Editing a minibinder against a clan AA aspartic protease

The starting design was a 64-residue minibinder that lay against a clan AA aspartic protease from Armatimonas sp., using its third helix and its C-terminal tail. The target sequence may represent one domain of the protein.

Target: MRISGSVSALSAEVTLSLVLSAGNRRDVAFVVDTGFLGALALPEADLERLGWRVFGQTEATLADGSSCTTLVYEARVAWGEGVLRVAALAMGDRPLLGTALLEECHLGIDFTEGGTVQITPLTR

Starting design: MSKTQRKIFEKFYEELEELGFNEENIKKMLKLLAKKFGIQFALYFYFYLEKNGVDVDKLEVDFV

This is the structural model for those sequences.
């Protein structure tokens, strides 16, 4: 399994193929965010259109320090040779990829314009 | 799944089995796992239950 992307304006982005409820796929750029401990976060408006079911809800802290309840969707992502079912939090204004999906992976980033972003499995 | 993750799932599966596989007990266990290991881990346990034939269809969990 290898997930690839590039750096733009010092933002490390990778493209994931989302598997929509209708069975079609949509490529979406995610910012790799090692400070986000979940799997995925996407803007609520985007998640409402992808057809995934709501798994539940959780509390999130907003930028102003206040709390809100956010929905947790059961997302489906092409990951290696298969489809991975992951929690996607309905929050923020940009798609984020968090450390829950980086477990047992090496994350390599060349921080220059157009630099390489690679996520690869750690050798076992 | 790692050997460690599988052992954790087996432990909590057995605990849940002793309590009973009903909606209330399953939700309580998922909330506990999410608090301890994160929501993604709890979602993996949900899938573990599903794979082992436990009825978790359309279950929704309040993690707050």
């Amino acid at each position: 399994m290898r997930i690839s992307g590039s750096v733009s304006a010092l933002s490390a982005e990778v493209t994931l193929s989302l598997v929509l409820s209708a069975g079609n796929r949509r490529d979406v750029a995610f910012v790799v965010d090692t400070g986000f401990l979940g799997a995925l976060a996407l803007p609520e408006a985007d998640l409402e259109r992808l057809g995934w079911r709501v798994f539940g809800q959780t509390e999130a802290t907003l930028a102003d320090g206040s709390s809100c309840t956010t929905l947790v969707y059961e997302a489906r992502v092409a990951w290696g040779e298969g489809v991975l079912r992951v929690a996607a939090l309905a929050m923020g204004d940009r798609p984020l990829l968090g450390t829950a999906l980086l477990e047992e992976c090496h994350l390599g980033i060349d921080f220059t314009e157009g630099g390489t972003v690679q996520i690869t499995p750690l050798t076992r | 799944m790692s050997k460690t993750q599988r052992k954790i799932f087996e432990k909590f599966y057995e605990e849940l089995e002793e309590l009973g596989f009903n909606e209330e007990n399953i939700k309580k266990m998922l909330k506990l796992l999410a608090k301890k290991f994160g929501i993604q881990f709890a979602l993996y346990f949900y899938f573990y239950l599903e794979k082992n034939g436990v009825d978790v269809d359309k279950l929704e969990v309040d993690f707050v």

Along the binder's helix, I39 rested on target T58 and V72, while Q40 lay against target A39, V86 and A100 and hydrogen-bonded to the backbone of target A87. Binder L43 covered target F55, V86 and A87. Farther along, binder Y46 met target R53 and F55, binder F47 met target E74 and R85, and binder E50 formed a salt bridge with that R85. The tail ran beside the target strand from F55 to E59, with binder V61 and F63 making backbone hydrogen bonds to it.

All structures and binding outcomes here are computed predictions, with no experimental measurement behind them. Each step edited the reference, meaning the best design up to that point, and was judged against it.

In the first step, L43I+F63M seemed to diminish predicted affinity sharply. The variant could not be placed reliably on the target, so its new contacts are unknown. Binder L43 and F63 had both touched target F55, one from the helix and one from the tail. Isoleucine branches closer to the backbone than leucine, and methionine lacks a flat ring, so shape may matter here beyond hydrophobicity alone.

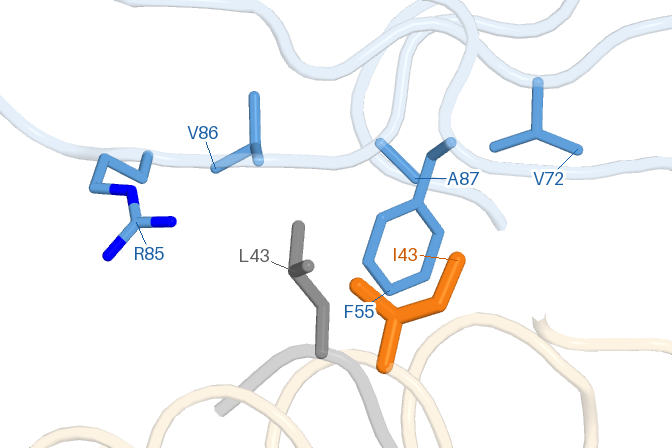
L43I is shown near target F55, V86 and A87, with the old side chain gray, the new one orange and target residues blue. Only one of the repeated predictions is pictured each time, with dashes for its possible hydrogen bonds; the discussion ignores those that don't recur across predictions.

Compared with the reference, the binder carrying D62E+F63H showed a large loss of predicted affinity. Binder D62 had leaned on target Q57, and F63 on target F55, Q57 and T58. No dependable pose emerged. Histidine keeps a ring but is smaller and more polar, which might suit that surface poorly, though the longer acid at position 62 could also have contributed.

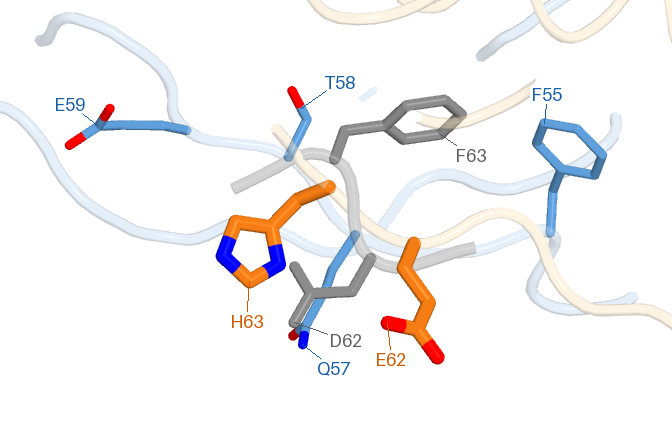
D62E and F63H are shown with target F55, Q57, T58 and E59.

The L43K+F47P variant showed much poorer predicted binding. Its position on the target was uncertain. Lysine put a charge where binder L43 had met nonpolar side chains. Proline removed the ring that had lain against target E74 and R85, and because it lacks a backbone NH, it may also have distorted the helix.

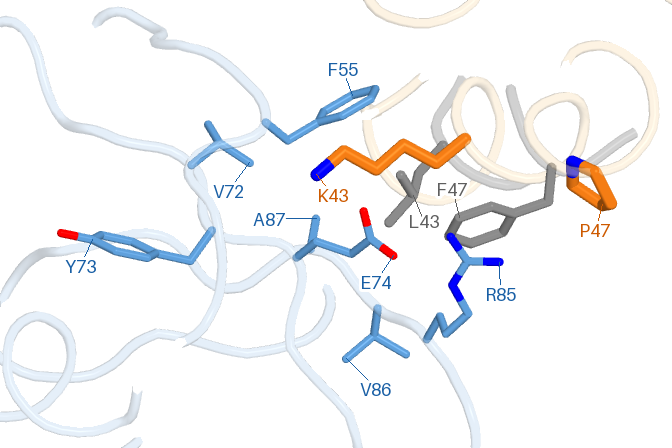
L43K and F47P, laid onto the earlier design's pose, are shown with target F55, E74, R85 and V86.

With K58Y+F63Y introduced, predicted affinity fell steeply. Binder K58 had only grazed target R53, whereas F63 was well engaged with the target strand. Tyrosine adds just a hydroxyl to phenylalanine, but that group needs room and a hydrogen-bonding partner. Without a trustworthy pose, neither edit could be singled out.

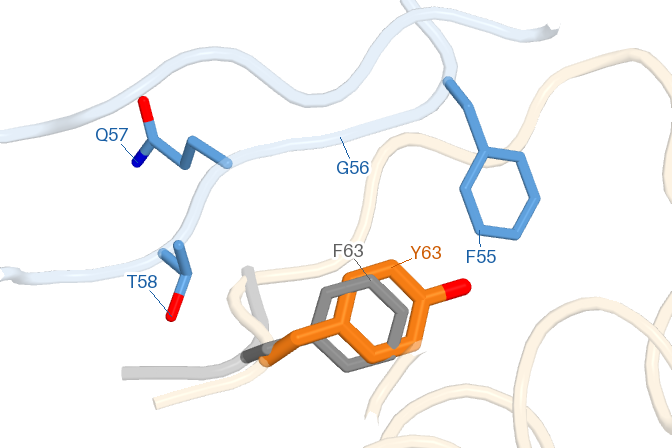
F63Y is shown beside target F55, G56, Q57 and T58.

D62H+F63L was a large loss for predicted binding. The model again failed to settle on a placement. Leucine kept binder position 63 hydrophobic but gave up the ring beside target F55, while histidine replaced the small acid next to target Q57. Either could have loosened the tail. The starting design remained the reference.

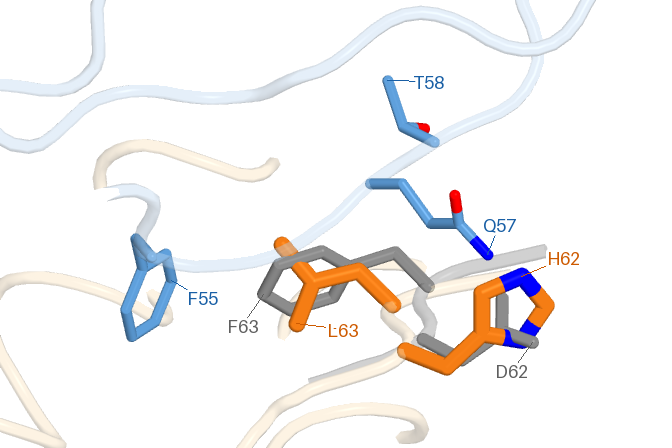
D62H and F63L are shown against target F55, Q57 and T58.

S2T+V64T seemed to enhance predicted affinity. Binder position 2 made no lasting contact with the target in either form. At the other end, V64 had touched target T58 and E59, and T64 kept these while also reaching target Q57. Threonine has roughly valine's shape with a hydroxyl in place of a methyl, which plausibly suits this polar stretch, although the edit was not tested alone. Both edits were carried into the new reference.

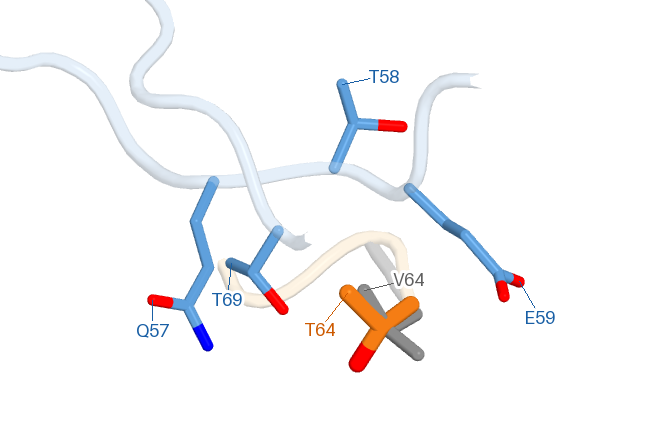
V64T is shown with target Q57, T58, E59 and T69.

Relative to that reference, the binder carrying L59I+F63E showed a major loss of predicted affinity. Binder L59 had made a backbone hydrogen bond to target R53, but I59 merely brushed the target. E63 kept the backbone bond to target Q57 and added a hydrogen bond to target T58, yet no longer lay against target F55. Binder T64 shifted from target T58 and E59 toward T69, and binder Q40 lost a bond to the backbone of target R85. The new polar contact apparently could not make up for these losses.

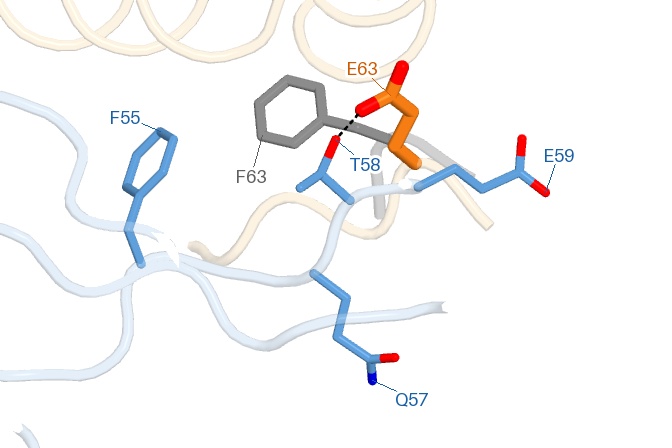
F63E is shown beside target F55, Q57, T58 and E59.

The Q40Y+L59I variant showed far poorer predicted binding. Binder Q40 had fitted among target A39, V86 and A100 while bonding to the backbone of target R85 and A87. A rigid tyrosine is unlikely to reproduce what that flexible amide did. However, no reliable complex was obtained, and L59I had also been part of the previous loss.

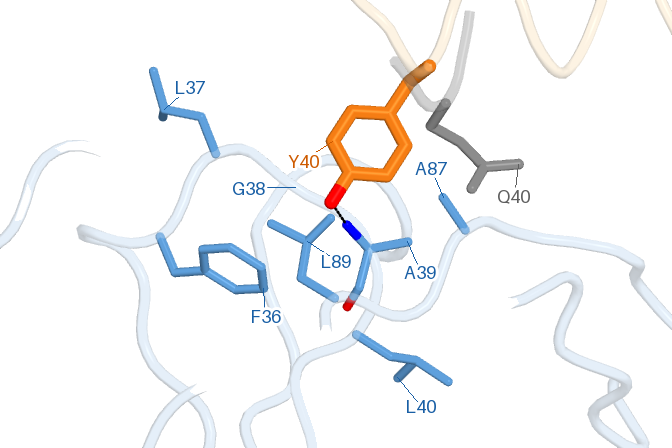
Q40Y is shown among target L37, G38, A39, A87 and L89.

With L30I+E60I introduced, predicted affinity held about steady. Binder position 30, in the second helix, only skimmed target F55 before and after. Binder E60 had rested on that ring, whereas I60 made glancing contact along target R53 to G56, and binder T64 slipped off target Q57. Position 60 therefore appeared not to need an acid. Neither edit was kept.

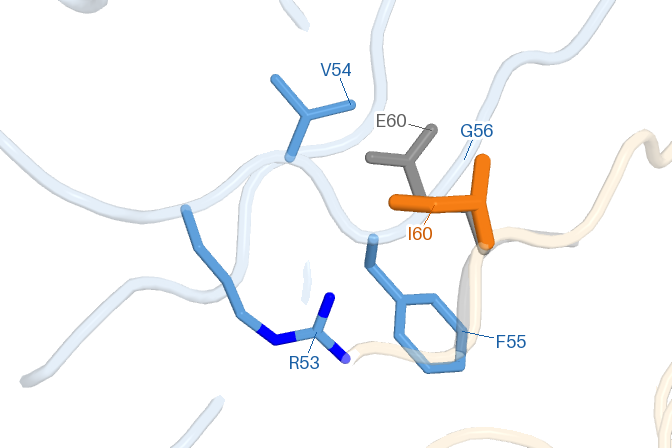
E60I is shown alongside target R53, V54, F55 and G56.

L59D+F63L was a loss for predicted binding. Binder D59 lacked the backbone bond to target R53. L63 retained its backbone bond to target Q57 and its contact with target T58, but no longer covered target F55, and binder D62 let go of target Q57. The drop was milder than when F63L accompanied D62H, suggesting that the partner edit or the surrounding sequence also mattered.

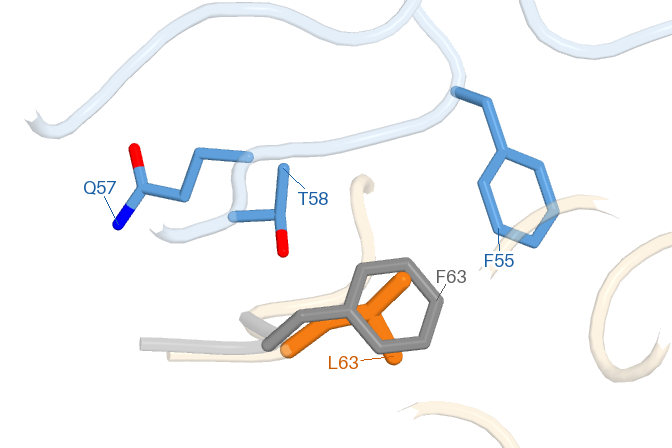
F63L is shown with target F55, Q57 and T58.

E50Y+E60Q seemed to leave predicted affinity essentially intact. Binder Y50 gave up the salt bridge to target R85 and found no stable replacement. Binder Q60 stayed on target F55 and added contact with target V54, including a hydrogen bond to its backbone. Either the salt bridge was worth little or the two changes offset each other. The reference stayed as it was.

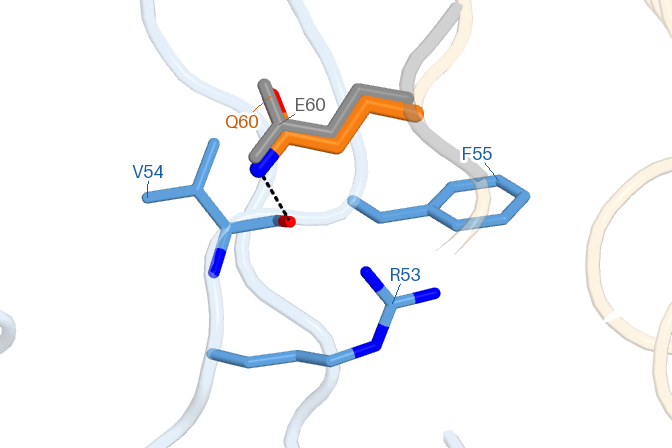
E60Q is shown next to target R53, V54 and F55.

Against the reference, the binder carrying Y46K+E60Q showed a gain in predicted affinity. Binder Y46 had hydrogen-bonded to target R53. K46 instead formed a salt bridge with target E74 while staying against target F55, a good use of lysine's nonpolar stem and charged tip. Binder Q60 lay on target V54 and F55. Binder I39 also reached target F55, binder L43 reached target E74, and binder D57 took over from L59 in bonding to target R53. The salt bridge is an appealing explanation, but K46 was never tested alone. Both edits were carried forward.

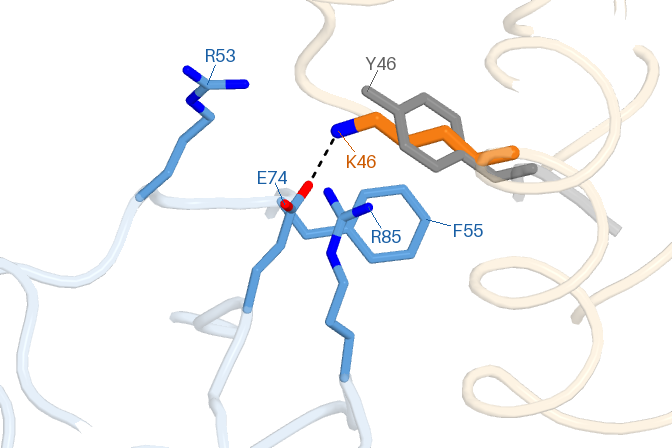
Y46K is shown with target R53, F55, E74 and R85.

The L30Q+L43F variant showed much poorer predicted binding. Binder position 30 remained at the fringe of target F55. F43 kept the leucine's partners and added target R85, but binder I39 lost target F55 and binder F47 lost target E74. The larger ring may have displaced its neighbours, or polar Q30 may have unsettled the binder's fold.

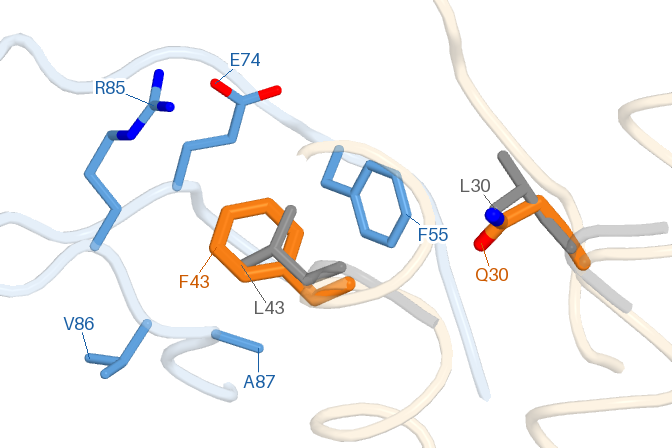
L43F and L30Q are shown with target F55, E74, R85, V86 and A87.

With K46R+T64Y introduced, predicted affinity fell a long way. Binder R46 lost both the salt bridge to target E74 and the contact with target F55, ending up near the like charge of target R53. Binder I39 and L43 also lost their recently gained contacts. Meanwhile, binder Y64 spread over target Q57, T58, E59 and T69, hydrogen-bonding to the last. Repulsion at position 46 may have outweighed that broader tail contact.

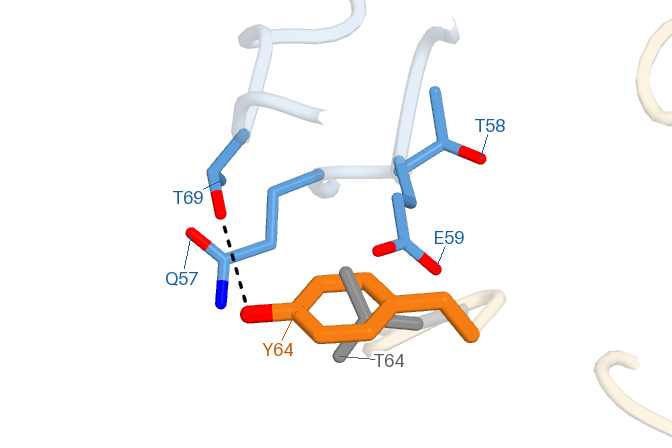
T64Y is shown against target Q57, T58, E59 and T69.

L59V+T64L was a loss for predicted binding. Binder position 59 touched the target only lightly in both forms, and binder L64 kept target T58 while adding E59. These contacts do not explain the decline.

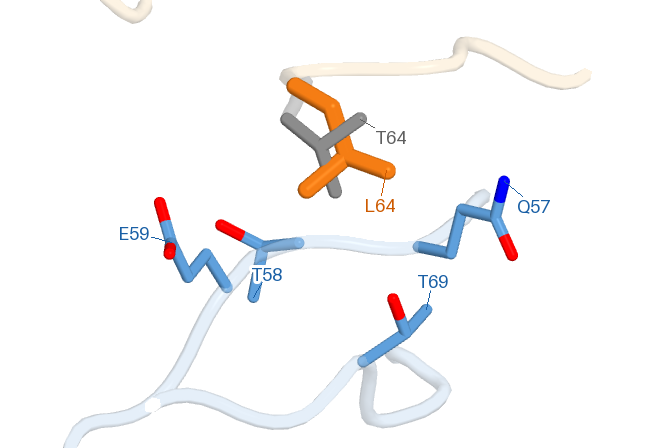
T64L is shown beside target Q57, T58, E59 and T69.

Y44Q+F47L seemed to enhance predicted affinity. Binder Y44 had hardly reached target R85, whereas Q44 hydrogen-bonded to its backbone. Binder L47 stayed against the same arginine but gave up the contact F47 had made with target E74. A flexible amide may suit the exposed strand backbone, with leucine sufficient to cover the arginine's nonpolar stem. The pair entered the reference together.

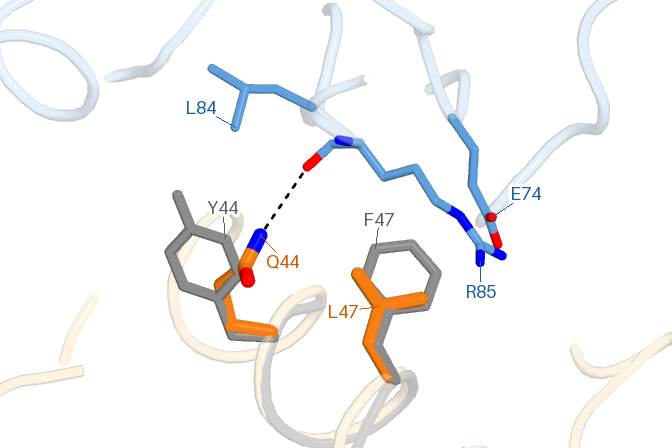
Y44Q and F47L are shown with target E74, L84 and R85.

In comparison to this reference, the binder carrying L43K+Q60R showed a severe loss of predicted affinity. No convincing pose was found. Binder L43 now bordered target E74, but its other partners were nonpolar and probably poor company for lysine. Binder R60 also brought positive charge to a position beside target V54 and F55, not far from target R53.

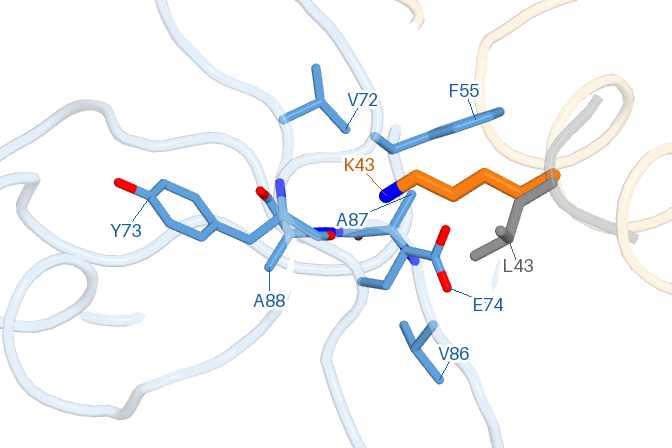
L43K, laid onto the earlier design's pose, is shown with target F55, E74, V86 and A87.

The L43K+F63E variant showed far poorer predicted binding. It could not be positioned with any certainty. Charged residues had replaced hydrophobic contacts with target F55 in both the binder's helix and its tail, and each edit had already appeared in another large predicted loss. The reference was retained.

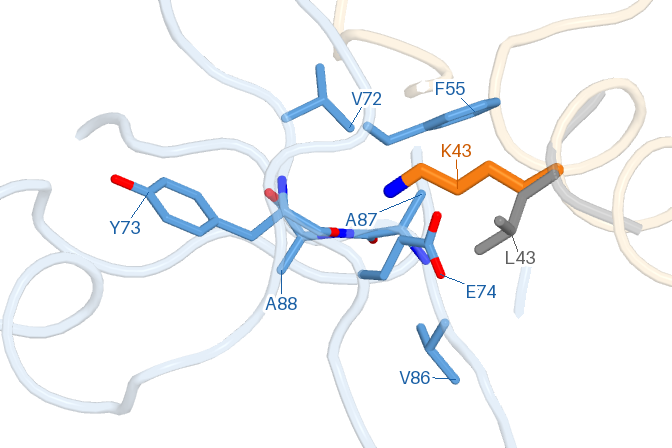
L43K is shown on the earlier design's pose, among target F55, V72, V86 and A87.

The best design overall carried S2T+Y44Q+Y46K+F47L+E60Q+V64T. It was predicted to bind far better than the starting design, and its interface was modelled with confidence.

Final design: MTKTQRKIFEKFYEELEELGFNEENIKKMLKLLAKKFGIQFALQFKLYLEKNGVDVDKLQVDFT

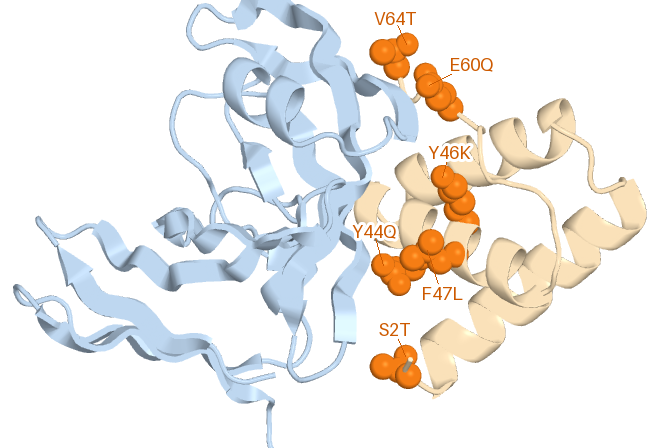
The whole final complex is shown with the target pale blue, the binder pale orange and side chains that differ from the start as orange spheres.

For this target, the predictions favor hydrophobic cover around target F55, supplied by binder I39, L43 and F63, with the backbone of binder V61 and F63 paired to the target strand. Every variant that replaced L43 or F63 fared worse, even with similar side chains, although each also carried a second edit. Around this centre, the predictions favor glutamines at binder positions 40 and 44 to bond to the backbone of target R85 and A87, lysine at 46 to reach target E74, leucine at 47 against target R85, and a small polar threonine at 64.

Binder positions 50 and 60 appeared more forgiving, with the best design holding glutamate and glutamine there. The predictions argue against charge at binder positions 43 or 63, aromatic bulk at 40 or 43, proline within the contact helix, and arginine at 46 near target R53. Replacing binder L59 or enlarging position 64 also accompanied predicted losses, even where the contacts offered no clear reason.